Tuning a minibinder for an IrrE-like protein

The target was an IrrE N-terminal-like domain-containing protein from Burkholderiales.

Target sequence: MNTLAFASPEPCNLGKKAVGDLAEKVARHIQYEIGSDLESLVARLGGEIRYQDIWALDSSESGSIEIHGDNKFVVTLAAHTSRARDRFTIAHELGHYFLHYRLPRVKGRDIGPMRAARYGGDQAEVEANWFAASFLMPEAKFTEAFHATAGDLVALASQFGVSTSAAGVRAKSLGL

Starting binder: LIVDRETMLANAKRGIDEGGGADAADEARIDVLLYAAASGLEDQYEAMPREVDAHNREWRRRNR

Backbone model:
């Protein structure tokens, strides 16, 4: 692997549980409150959110992240996607930031600028999805809410600021 | 791992000394959290951030 202008993410190879635990701890340390605004949180991390207009949607994913030197990054979102879709996309891109950029650098790797705009299916994308799910829907709080609402996915989606589909996937993933 | 635990802590503490203020402490805390995760050191998820926090409190006392 070389250090081109923008490298692609390499899997961190942590298991699903380890990624989830890390995501929950990161969320706590950066003071993410469930359901709250992610734009200000991105700004506090040194990030910027940019919206791509519909004429650029031929790249066909909901978003991308470009990470520059000094931990500065830009998350690009598709225009006209829902708030819940945008929030999951932001959390997914934060997964790339923490798991695929910050983590290797902490381990001593000289990771240069990185761009993640991959079409799904590879392990790094799976890891970013695991991060996003646990970041937005921490296990203990989601499980508690699931029981309190008798599994009402609409209520869960509203409470956690995600789609009903994402809440459903989370419930199944947790064995609920 | 390329970097051992004590070197990681030294690097994190140096970041506080050189950066100063709350942002440097937050970055150092995140770095050691990520290190513990990457190293499989479950008991260090709390211990290493706690050492960073202790160093930050000492720094603030000296730099009031």
């Amino acid at each position: 692997m070389n250090t081109l202008a923008f490298a692609s993410p390499e899997p961190c190879n942590l298991g699903k549980k380890a990624v989830g635990d890390l995501a929950e701890k990161v969320a706590r340390h950066i003071q993410y409150e469930i359901g709250s605004d992610l734009e200000s949180l991105v700004a506090r991390l040194g990030g910027e959110i940019r919206y791509q207009d519909i004429w650029a949607l031929d790249s066909s994913e909901s978003g991308s992240i470009e990470i520059h030197g000094d931990n500065k990054f830009v998350v690009t979102l598709a225009a006209h996607t829902s708030r819940a879709r945008d929030r999951f996309t932001i959390a997914h891109e934060l997964g790339h930031y923490f798991l695929h950029y910050r983590l290797p650098r902490v381990k001593g790797r000289d990771i240069g600028p990185m761009r993640a705009a991959r079409y799904g299916g590879d392990q790094a994308e799976v890891e970013a999805n695991w991060f996003a799910a646990s970041f937005l829907m921490p296990e203990a709080k989601f499980t508690e809410a699931f029981h309190a609402t008798a599994g009402d996915l609409v209520a869960l989606a509203s409470q956690f600021g995600v789609s009903t589909s994402a809440a459903g996937v989370r419930a199944k993933s947790l064995g609920l | 791992l390329i970097v051992d635990r004590e070197t990681m802590l030294a690097n994190a503490k140096r970041g506080i000394d050189e950066g100063g203020g709350a942002d440097a402490a937050d970055e150092a805390r995140i770095d050691v959290l990520l290190y513990a995760a990457a190293s499989g050191l479950e008991d260090q998820y709390e211990a290493m951030p706690r050492e960073v926090d202790a160093h930050n409190r000492e720094w603030r006392r000296r730099n009031r």

Every structure, gain, loss and tie described here was computed rather than measured.

The first mutant made two edits to the starting binder, M8W and R29D. Met8, in helix 1, had rested on target Val106, and Arg29, in helix 2, on target His29. The predicted binding outlook was negative. The mutant could not be placed reliably on the target, so no contacts explained the loss, and the starting design remained the current lead.

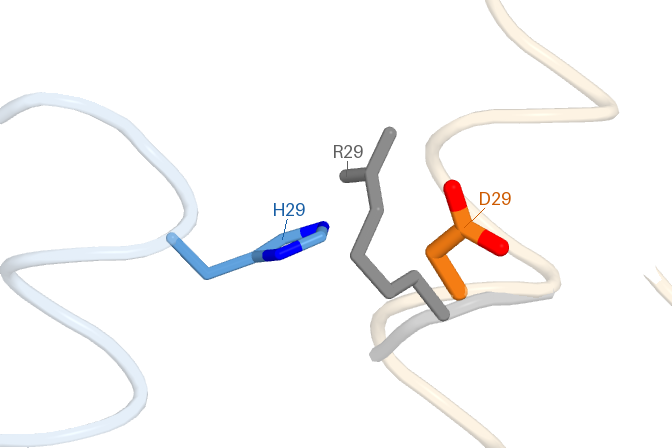
R29D beside target His29, with the old side chain in gray, the new one in orange and the target in blue. These views use one predicted model apiece and draw its polar contacts as dashes; the description keeps to bonds found in a majority of the models.

Next came D23R and Y45E. Binder Asp23, in helix 2, had no consistent partner, while Tyr45, in helix 3, lay against target Lys25. With these edits, the complex was predicted to form more readily, and the mutant became the current lead. Glu45 kept the contact with target Lys25 and added a salt bridge, a plausible source of the gain, though neither edit was tried alone. Arg23 sat near target Lys72, an awkward pairing of positive charges.

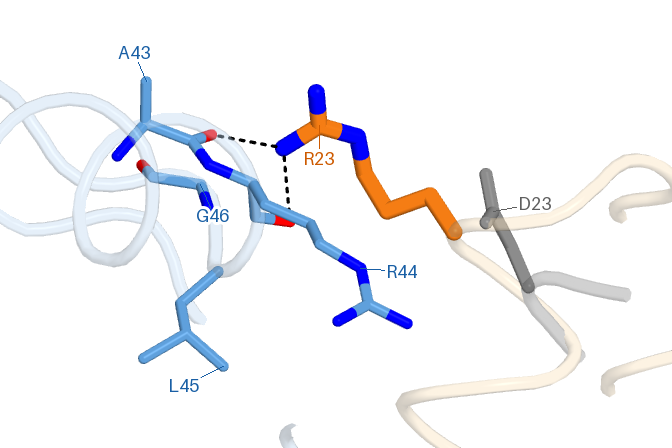
D23R with target Ala43, Arg44, Leu45 and Gly46.

R23W and L34W replaced that arginine near target Lys72 and a helix 2 leucine nestled among target Leu22, Arg102 and Leu103. In summary, the prediction was a large setback. No dependable structure emerged, though tryptophan may have been too bulky for the leucine's space.

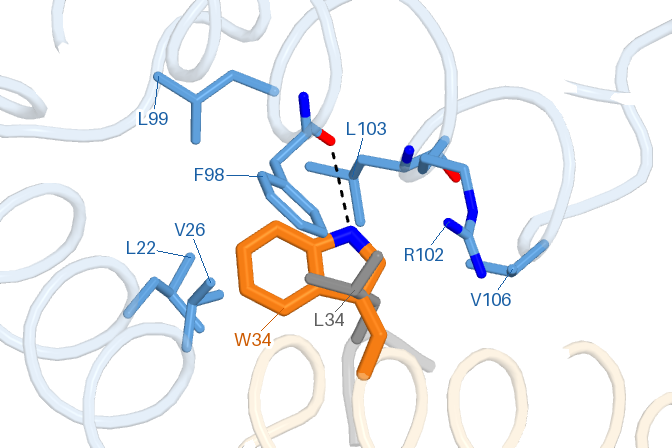
L34W among target Leu22, Phe98, Arg102 and Leu103.

I2D and E27L followed. Ile2, in the binder's opening loop, had only grazed target Lys107, while Glu27, in helix 2, hydrogen-bonded with target Asn71 and Arg102. This mutant was predicted to bind far more tightly than the current lead, and replaced it. Asp2 made a backbone-to-backbone hydrogen bond with target Lys107, and Leu27 lay against target Asn71 and Arg102. Binder Val3 also reached target Lys107, and binder Arg23 traded its proximity to target Lys72 for contact with target Leu45. A better anchored loop, nonpolar packing and less repulsion may all have contributed.

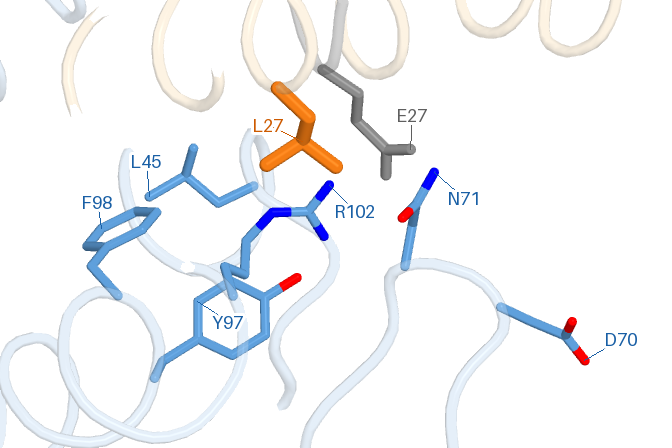
E27L with target Leu45, Asn71, Tyr97 and Arg102.

R23F and L27H revisited that area. Binder Arg23 had hydrogen-bonded to the backbone of target Ala43 and Arg44 and lain along target Leu45 and Gly46, while Leu27 touched target Asn71 and Arg102. The modelled affinity probably stayed level with the current lead. Phe23 covered much the same patch, and His27 hydrogen-bonded to target Tyr97 and the backbone of target Leu45. These gains perhaps offset the loss of arginine's hydrogen bonds. Neither edit was kept.

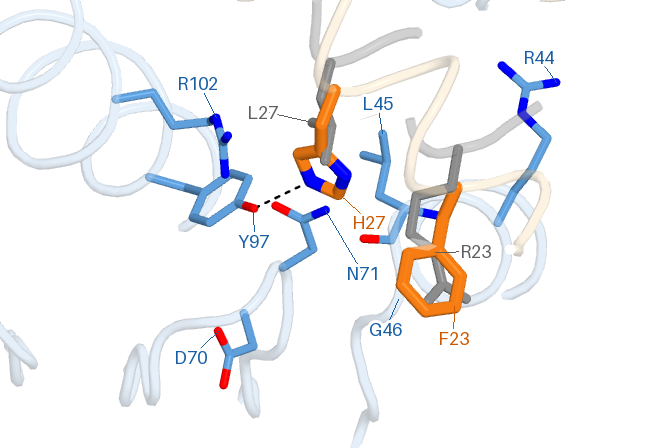
R23F and L27H with target Arg44, Leu45, Asn71, Tyr97 and Arg102.

V3Q and D31V altered binder Val3, which leaned on target Lys107, and Asp31 in helix 2, which formed a salt bridge with target Arg102 and touched target Val106. The computed binding outlook was strongly negative. Gln3 found no lasting partner, and Val31 merely brushed target Val106. Losing the charge pair was a likely cause, although the loop edit could have shared the blame.

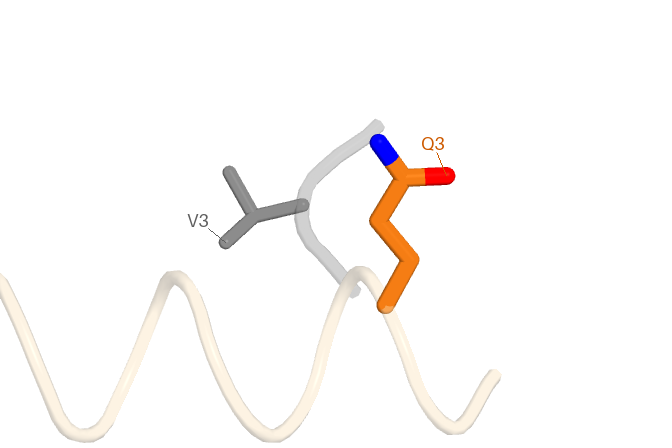
V3Q, with the old binder laid onto the new pose and no target residue near enough to draw.

D2Y and V3L both changed loop residues that held target Lys107, Asp2 through its backbone and Val3 by packing. Upon these edits, the complex was expected to form less readily. Neither new residue kept a stable contact, suggesting that the loop sat differently with this larger pair.

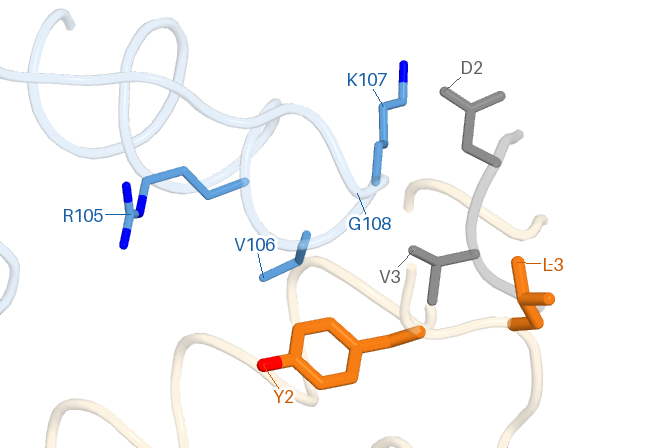
D2Y and V3L with target Arg105, Val106, Lys107 and Gly108.

M8F and R29F put aromatic rings where binder Met8 met target Val106 and binder Arg29 met target His29. The predicted result amounted to a large setback. Both rings kept those partners, and binder Val3 lost target Lys107, which hardly explained so steep a drop.

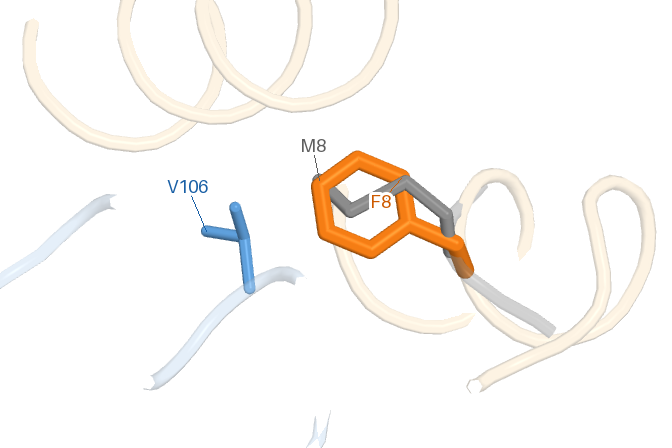
M8F beside target Val106.

The next mutant carried D26L and P49L. Binder Asp26, in helix 2, had a hydrogen bond to target His29 and a salt bridge with target Arg44, while Pro49, in helix 3, had no regular contact. By the prediction, this mutant might well bind far more tightly, and it became the current lead. Leu26 settled against target Ile30, and Leu49 skimmed target His29. Binder Asp2 gained a salt bridge with target Lys107, and binder Arg29 a hydrogen bond to target His29. Covering a nonpolar patch may have been worth more than aspartate's polar bonds, which must compete with water, but the two edits were never separated.

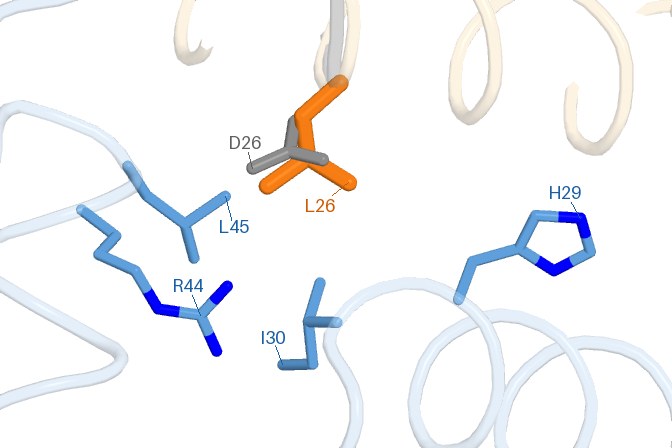
D26L with target His29, Ile30, Arg44 and Leu45.

D2N and S39N changed two neighbors of target Lys107: binder Asp2, its salt bridge partner, and Ser39 in helix 2, which scarcely reached it. Predicted affinity stayed about level, and the current lead stood. Asn2 still touched the lysine and Asn39 had no steady partner, so the salt bridge seemed dispensable.

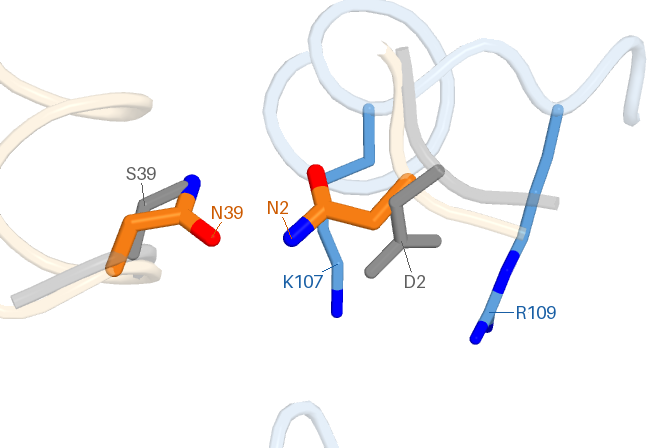
D2N and S39N with target Lys107 and Arg109.

D2N was then paired with V3L. Alongside Asp2's salt bridge, binder Val3 had gripped target Lys107 through packing and a backbone hydrogen bond. The predicted outlook was neutral, and the edits were left behind. Asn2 hydrogen-bonded to the lysine, while Leu3 kept valine's contacts and reached target Gly108. Leucine's fit here hinted that tyrosine had been the trouble in the D2Y mutant, although the lead had changed since.

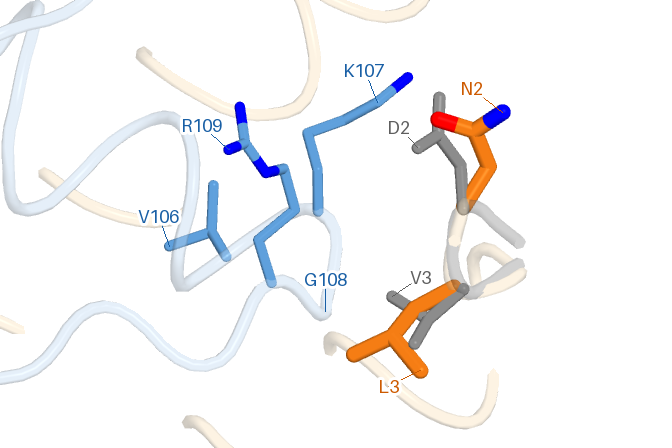
D2N and V3L with target Val106, Lys107, Gly108 and Arg109.

V3Y and L26Y replaced binder Val3, on target Lys107, and binder Leu26, on target Ile30. With both tyrosines, the modelled complex formed less readily. Tyr3 preserved the backbone bond, but Tyr26 lay against target Arg44 instead of target Ile30. Giving up the leucine's nonpolar contact was a plausible cost.

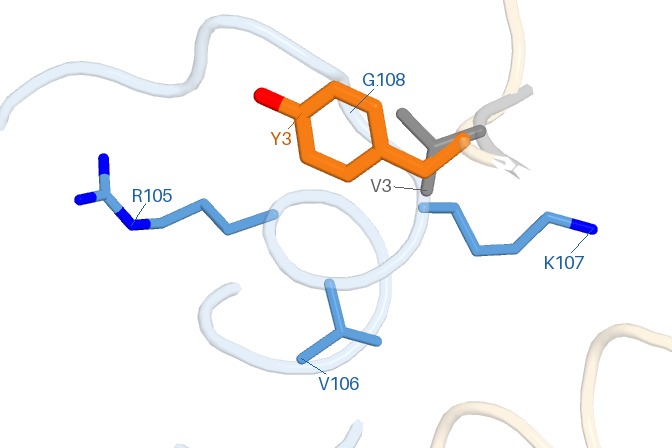
V3Y with target Arg105, Val106, Lys107 and Gly108.

V3I and E6K changed the same valine on target Lys107, plus Glu6 in binder helix 1, which had no persistent contact. In sum, the predicted change was neutral, and neither edit was retained. Ile3 kept valine's contacts and added target Gly108, while Lys6 stayed unengaged, so the interface probably changed too little to matter.

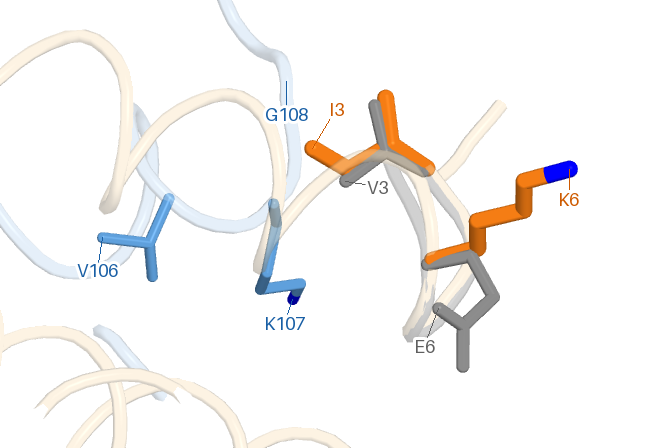
V3I and E6K with target Val106, Lys107 and Gly108.

D31E and Y35V both fell in binder helix 2. Asp31 had paired with target Arg102, and Tyr35 had covered target Val106 and Lys107. This mutant was expected to bind less tightly than the current lead. Glu31 kept the salt bridge, but Val35 reached only target Val106, and target Lys107 also lost its salt bridge and backbone bond to the binder's loop. The tyrosine ring may have helped hold that lysine in place, though the longer glutamate could also have shifted things.

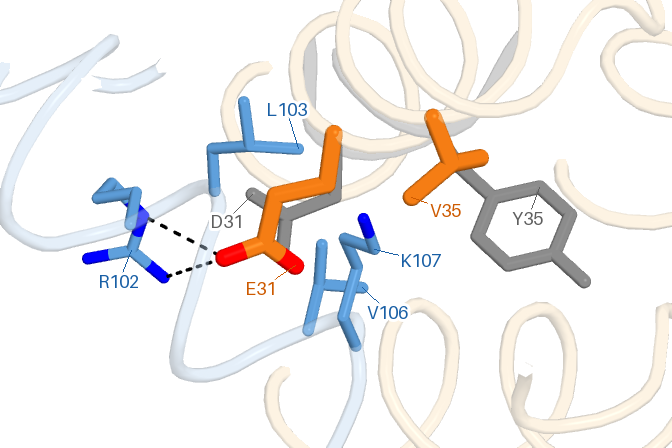
D31E and Y35V with target Arg102, Leu103, Val106 and Lys107.

V3I returned with I30L. Binder Val3 had held target Lys107, and the binder's own Ile30, in helix 2, had touched target Val26 and Phe98. The computed affinity probably matched that of the current lead, which stayed in place. Both replacements kept their partners, with Ile3 adding target Gly108 and Leu30 adding target Ile30. Such similar nonpolar side chains appeared interchangeable here.

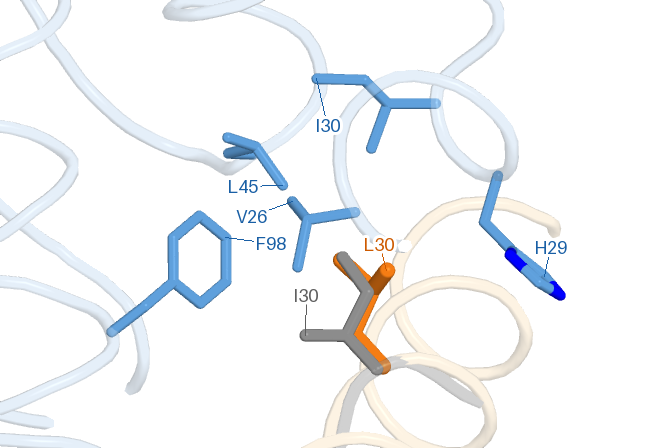
Binder I30L with target Val26, His29, Ile30 and Phe98.

L1S and L34F changed binder Leu1, in glancing contact with target Lys107, and binder Leu34, set among target Leu22, Phe98, Arg102 and Leu103. The modelled binding outlook was neutral, so neither was adopted. Ser1 remained peripheral. Phe34 gained target Val26 and Leu99 but lost target Arg102, while binder Leu33 lost target Val26. The ring seemed to redistribute the packing without improving it.

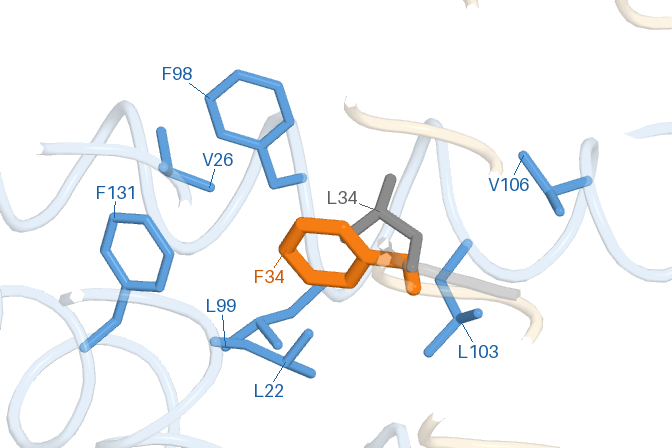
L34F among target Leu22, Val26, Phe98, Leu99 and Leu103.

V3I was also combined with A54E, changing the valine on target Lys107 and a binder helix 3 alanine with no settled contact. Upon these edits, the complex was predicted to form about as readily, and the current lead was kept. Ile3 again added target Gly108 and Glu54 found no partner, consistent with a nearly unchanged interface.

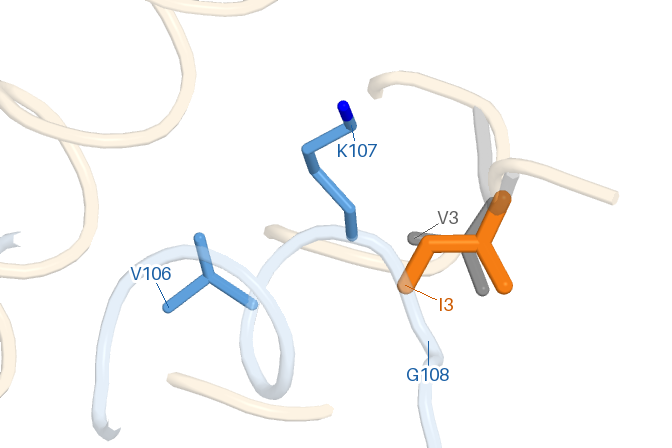
V3I with target Val106, Lys107 and Gly108.

The best design overall carried I2D, D23R, D26L, E27L, Y45E and P49L. It was predicted to bind far better than the start, with a confidently modelled interface.

Final binder: LDVDRETMLANAKRGIDEGGGARAALLARIDVLLYAAASGLEDQEEAMLREVDAHNREWRRRNR

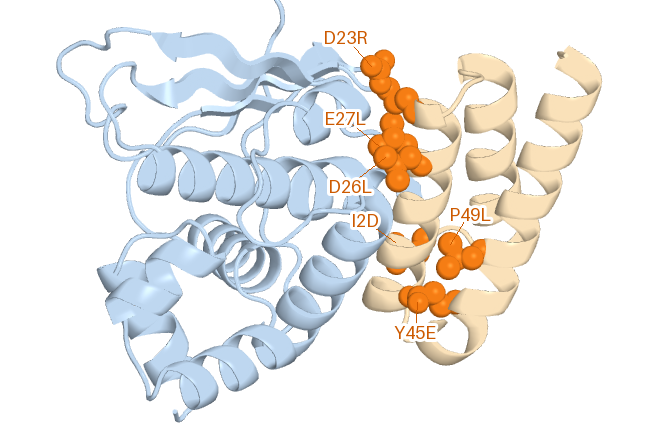
The whole final complex, with the target in pale blue, the binder in pale orange and side chains that differ from the start as orange spheres.

The predictions favored a binder whose helix 2 offered a broad nonpolar face. Binder Leu26, Ile30, Leu33, Leu34, Ala37 and Ala38 together covered target Leu22, Val26, Ile30, Phe98 and Leu103, with binder Leu27 against target Arg102. Leucine at binder position 30 and phenylalanine at 34 were tolerated. Around that face, the favored designs placed acids at binder positions 31 and 45, opposite target Arg102 and Lys25, and kept binder Arg29 on target His29. They enclosed target Lys107 with binder Tyr35 and the opening loop, where aspartate or asparagine suited position 2, and valine, isoleucine or leucine suited position 3.

Because the edits came in pairs, the things to avoid were less certain. The predictions disfavored mutants that combined an aromatic ring at binder position 8 with the loss of Arg29, put tryptophan at 23 and 34, put tyrosine at 2 or 26, removed the acid at 31, or shrank Tyr35.